Q: The target is a CHC2 zinc finger domain-containing protein from Pseudonocardiaceae, possibly just one domain of it: MAPPPPGSPESRDIVDLVGRYTSLVPAGPGAWRGTCPVCGSSAFRVRLFYGTFHCFGCGVAGDGDAFLAAVGLCS

The starting design is a 74-residue minibinder: PSVRARTVRVIRRAARRATSPGERRRFYEYAEDAATADLEALKDIVRYTIRKAALNPIFRREVRELRRLLRLLQ

What does the site look like?

A: It is mostly strands and loops. The target's strands carry positively charged Arg33, Arg45 and Arg47, along with Ala27, His54 and Gly59. Its loops supply Ser41, Ser42, Ala43, Phe56 and Gly57, and a helix holds Tyr50. The starting binder has no reliable placement on the target. All structures and outcomes here are computed, so experiments might show something different.

Q: The first step is E29D, in the binder's second helix. Does it gain or lose affinity?

A: Neither; predicted affinity is about unchanged. Aspartate keeps glutamate's negative charge on a shorter side chain, and the binder's placement stays uncertain. The starting sequence remains the working design.

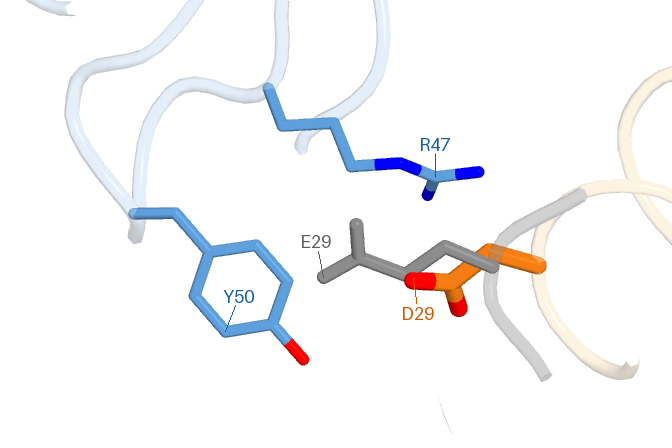
E29D beside target Arg47 and Tyr50, with the old side chain gray, the new one orange and target residues blue. Here and below, any dashes link polar atoms that lie close in one sampled model; the discussion ignores those that don't recur across predictions.

Q: Judge D44M, in the third helix: does binding drop?

A: Yes, predicted binding drops. A short acid gives way to a longer, nonpolar side chain, but neither version has a dependable pose, so contacts cannot explain the loss. The binder keeps Asp44.

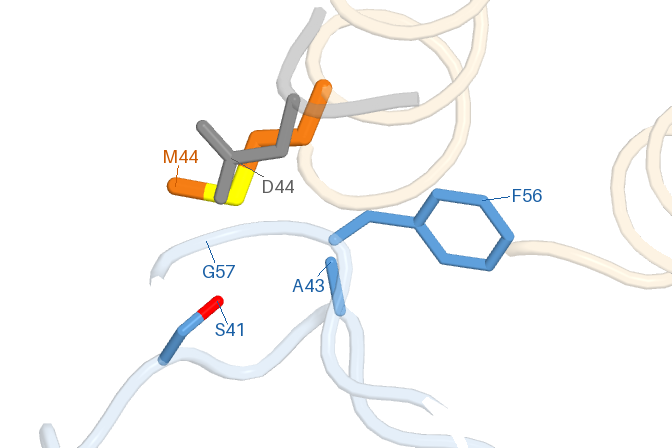
D44M with target Ser41, Ala43, Phe56 and Gly57.

Q: True or false: A41L, also in the third helix, binds about as well as the working design?

A: False; it is predicted to bind worse. Leucine may be too bulky here, though that is a guess without a settled pose. The binder's Ala41 stays.

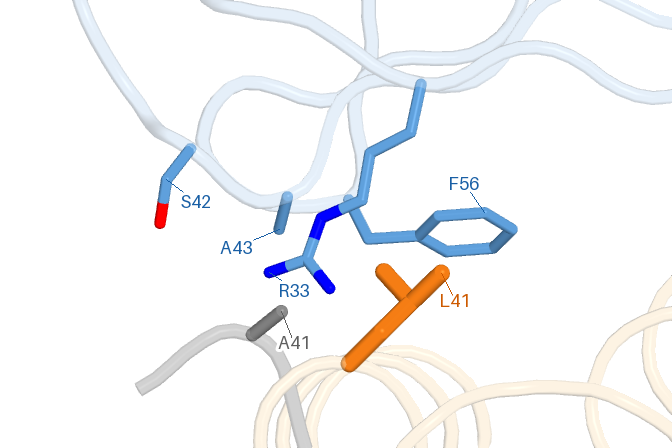
A41L with target Arg33, Ser42, Ala43 and Phe56.

Q: Is binding preserved with E29Y, back in the second helix?

A: Yes, essentially preserved in the prediction. Trading the acid for an aromatic ring leaves the binder's placement unresolved, and the edit is not carried forward.

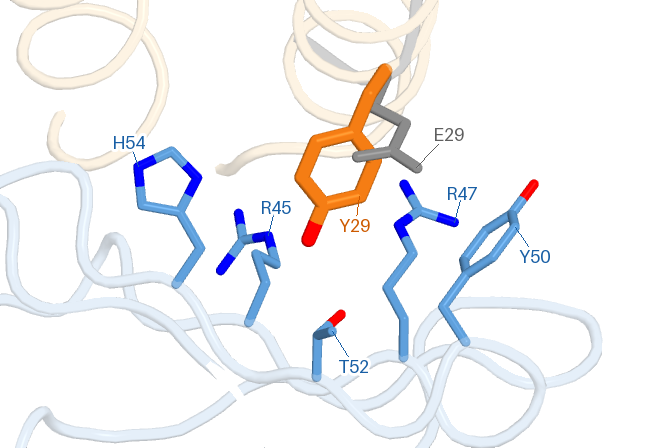
E29Y with target Arg45, Arg47, Tyr50, Thr52 and His54.

Q: Tell me whether I45V, in the third helix, gains or loses affinity.

A: It loses predicted affinity. Valine is one carbon smaller than isoleucine and may fill space less well, but there are no trustworthy contacts to compare. The binder retains Ile45.

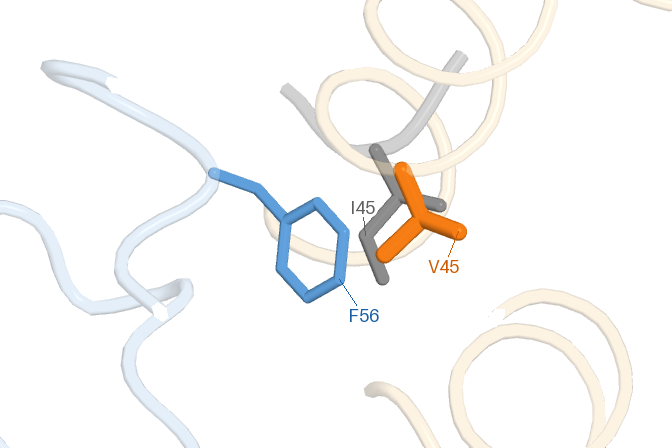
I45V beside target Phe56.

Q: Does binding drop with E29M, in the second helix?

A: No, predicted binding climbs. The binder now takes a well-defined pose, with its Met29 lying against target Arg47 and Tyr50. A flexible, nonpolar side chain plausibly fits along the arginine's hydrocarbon stem and the tyrosine's ring better than an acid or a rigid aromatic does. This becomes the working design.

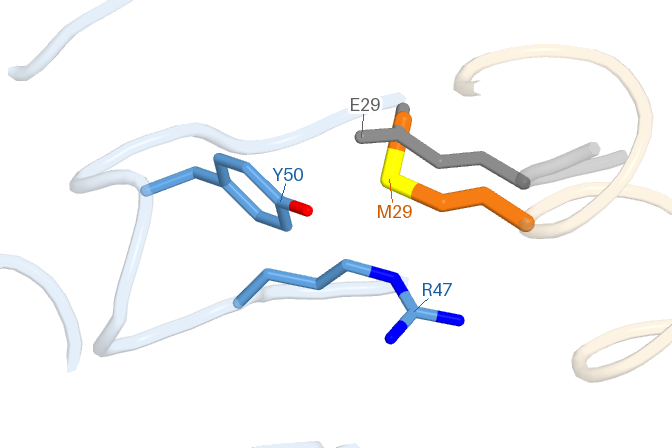
E29M with target Arg47 and Tyr50.

Q: Suppose I claim that R4K, in the first helix, leaves binding about equal. True or false?

A: False; the variant is predicted to bind better. Neither arginine nor lysine holds a consistent contact with the target here, and both are positive. Elsewhere, binder Thr36 gains a hydrogen bond to target Arg45. The effect appears indirect, and the contacts do not reveal how it arises. Lys4 joins Met29 in the working design.

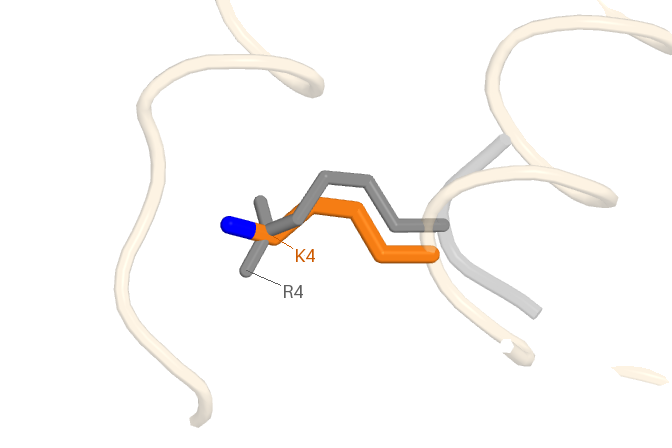
R4K, with no target residue near enough to be drawn.

Q: Is binding preserved with D44Y, in the third helix?

A: No, predicted binding is greatly reduced. Binder Asp44 hydrogen-bonds to target Ser41 and nestles against Ala43, Phe56 and Gly57, whereas the tyrosine variant has no reliable pose. Since methionine also fares worse, this spot between loops seems to prefer an acidic hydrogen-bond acceptor to a larger, greasier group. Asp44 stays.

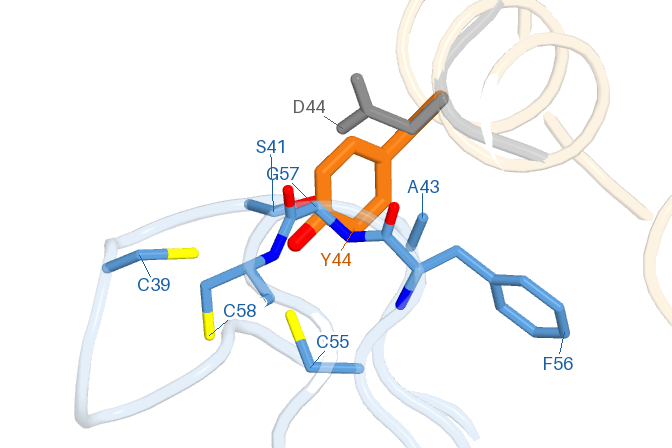
D44Y, with the variant laid onto the earlier design's pose, among target Cys39, Ser41, Ala43, Cys55, Phe56, Gly57 and Cys58.

Q: Does M29Y, in the second helix, gain or lose affinity?

A: It loses a great deal of predicted affinity. The new tyrosine touches target Tyr50 and even hydrogen-bonds to it, but gives up methionine's contact with Arg47. Binder Tyr30 also leaves target His54, and binder Thr36 and Asp38 lose their hydrogen bonds to target Arg45 and Ser42, respectively. The rigid ring probably shifts the binder, so a local gain costs contacts across the interface. Met29 is kept.

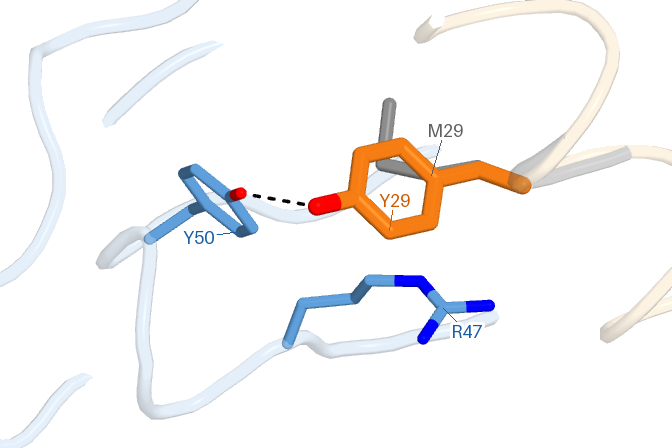
M29Y, with the old binder laid onto the new pose, beside target Arg47 and Tyr50.

Q: Judge D38N, in the loop between the second and third helices. Does binding drop?

A: Yes, predicted binding drops sharply. Binder Asp38 hydrogen-bonds to target Ser42, while asparagine only grazes it. The two side chains are nearly the same size, which suggests the charged carboxylate matters, perhaps as the stronger hydrogen-bond acceptor. The working design keeps Asp38.

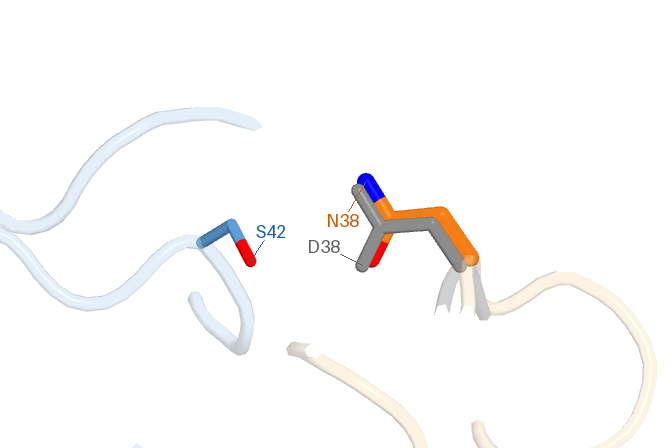
D38N beside target Ser42.

Q: True or false: D33P, in the second helix, binds about as well as the working design?

A: False; it is predicted to bind far worse. Binder Asp33 forms salt bridges with target Arg45 and Arg47, makes a backbone hydrogen bond with Arg45, and rests against Arg45 and Phe56. With proline, the pose becomes uncertain. Proline both removes the charge and tends to break helices, and this step cannot separate those effects. Asp33 stays.

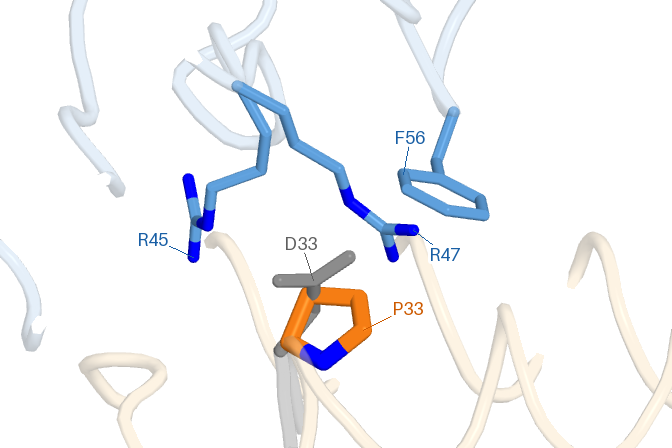
D33P with target Arg45, Arg47 and Phe56.

Q: Is binding preserved with Y48R, in the third helix?

A: No, it is expected to be much weaker. Binder Tyr48 lies against target His54 and Phe56 and hydrogen-bonds to His54; the arginine variant finds no settled placement. Those target rings likely favor an aromatic partner, and extra positive charge may be unwelcome near an arginine-rich surface. The edit is dropped.

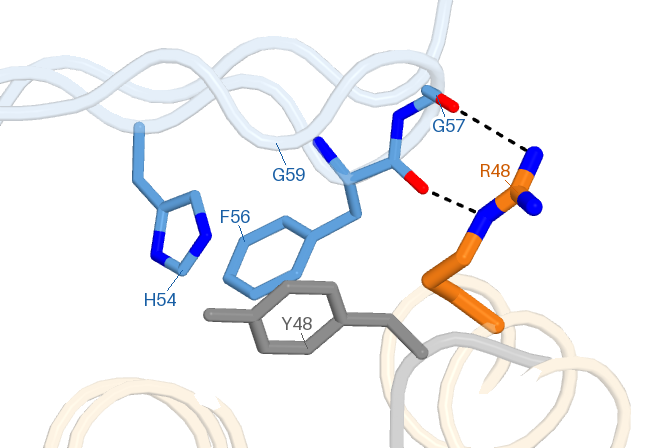
Y48R with target His54, Phe56, Gly57 and Gly59.

Q: Tell me whether E32W, in the second helix, gains or loses affinity.

A: It loses heavily in predicted affinity. Binder Glu32 forms a salt bridge with target Arg47, while tryptophan leans on target Gly28 instead. Contact with a glycine apparently cannot repay the lost charge pair, so Glu32 remains.

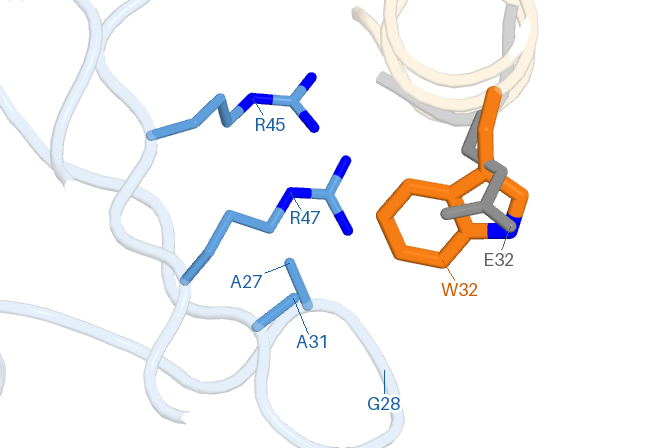
E32W with target Ala27, Gly28, Ala31, Arg45 and Arg47.

Q: Does binding drop with R25L, earlier in that helix?

A: No, predicted binding holds steady. Both arginine and leucine rest against target Tyr50, suggesting that this contact depends more on hydrocarbon surface than on charge. With no clear gain, the working design keeps Arg25.

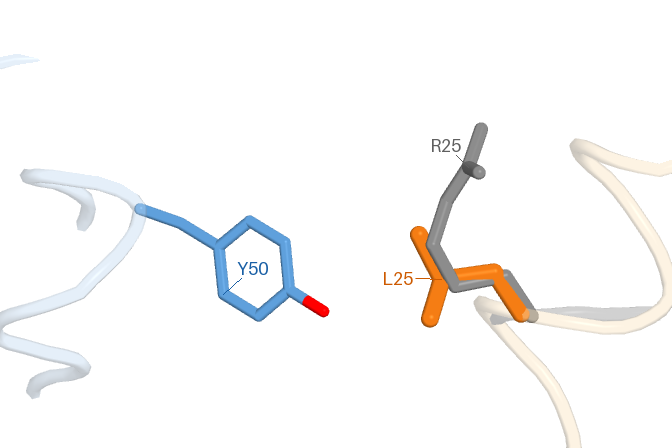
R25L beside target Tyr50.

Q: My claim is that A37R, in the loop after the second helix, leaves binding about equal. True or false?

A: False; modelled binding is far worse. Binder Ala37 only brushes target Arg45, yet with arginine there the pose is no longer dependable. A long, positive side chain could crowd or repel that target arginine. Even a position with little contact can limit what fits, and Ala37 stays.

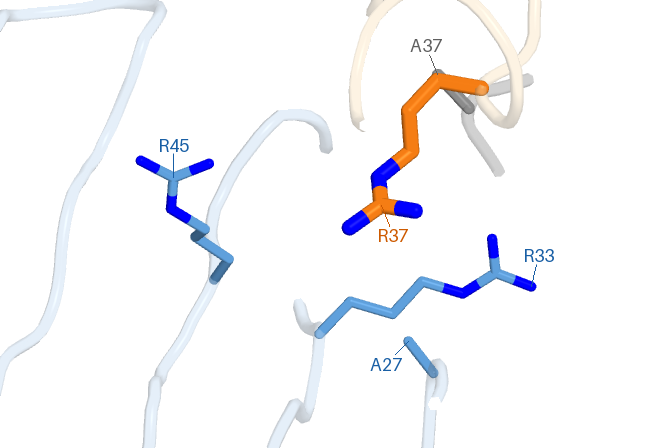
A37R with target Ala27, Arg33 and Arg45.

Q: Is binding preserved with Y48W, in the third helix?

A: Preserved and improved, according to the prediction. Tryptophan gives up tyrosine's hydrogen bond to target His54, but still lies against His54 and Phe56 and now reaches Gly59. Binder Tyr30 loses its contact with target His54. The broader ring seems to outweigh both losses, which, together with the arginine result, points to aromatic surface as this position's main need. Trp48 enters the working design.

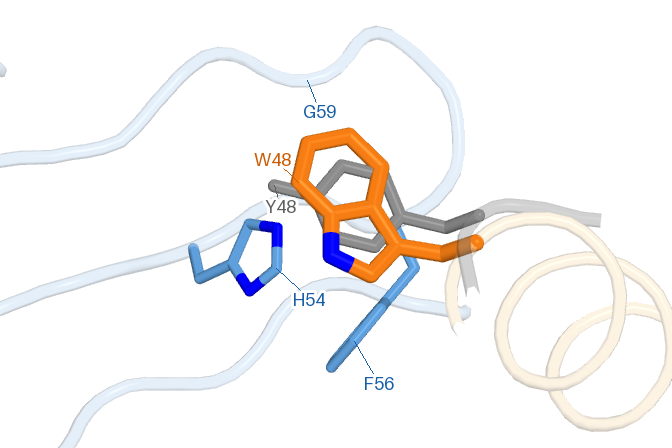
Y48W with target His54, Phe56 and Gly59.

Q: Does D44E, in the same helix, gain or lose affinity?

A: Neither; computed affinity is about the same. Glutamate keeps the hydrogen bond to target Ser41 and the contacts with Ala43 and Phe56, though not Gly57, while binder Ala41 loses touch with target Ser42. Retaining the carboxylate may be why it is tolerated where methionine and tyrosine are not. The working design keeps Asp44.

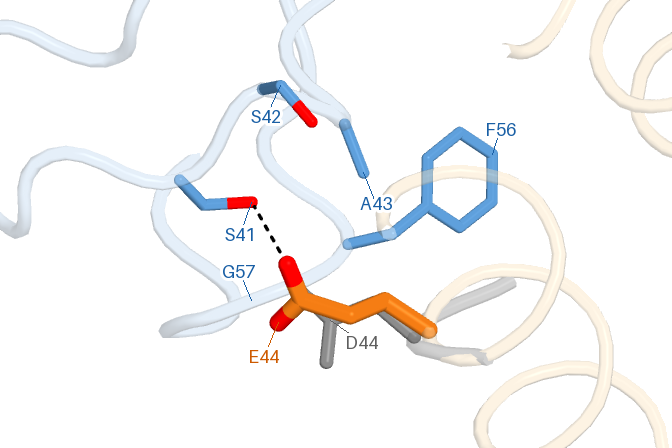
D44E with target Ser41, Ser42, Ala43, Phe56 and Gly57.

Q: Which design is best overall?

A: The one carrying R4K, E29M and Y48W. It is predicted to bind far better than the start, with a confidently modelled interface. Its sequence is: PSVKARTVRVIRRAARRATSPGERRRFYMYAEDAATADLEALKDIVRWTIRKAALNPIFRREVRELRRLLRLLQ

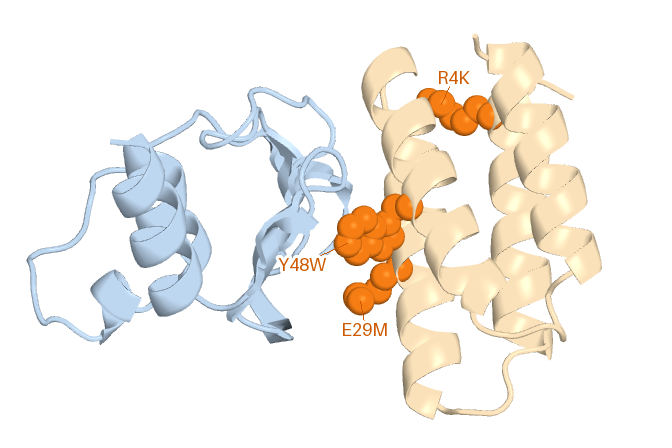
The whole final complex, with the target pale blue, the binder pale orange and the side chains changed by R4K, E29M and Y48W as orange spheres.

Q: So what does this target want from a binder?

A: The predictions favor acids facing the target's arginines and serines. Binder Glu32 pairs with target Arg47, and binder Asp33 with both Arg45 and Arg47, while binder Thr36 adds a hydrogen bond to Arg45. Binder Asp38 and Asp44 hydrogen-bond to target Ser42 and Ser41, respectively, and glutamate serves about as well at position 44.

They also favor well-fitted nonpolar surface. That means flexible methionine at binder position 29 against target Arg47 and Tyr50, arginine or leucine at 25 against Tyr50, and a broad aromatic at 48 over His54, Phe56 and Gly59. Binder Tyr30 and Ile45 also cover target Phe56, and the binder's small Ala41 sits against target Ser42 and Ala43. Lysine at position 4 is favored for no clear structural reason.

The predictions argue against replacing the binder's acids at 32, 33, 38 or 44 with the uncharged residues tried, including proline within the helix and even the similarly shaped asparagine at 38. They also disfavor arginine at 37 or 48, tyrosine in place of Met29, enlarging Ala41 to leucine and trimming Ile45 to valine.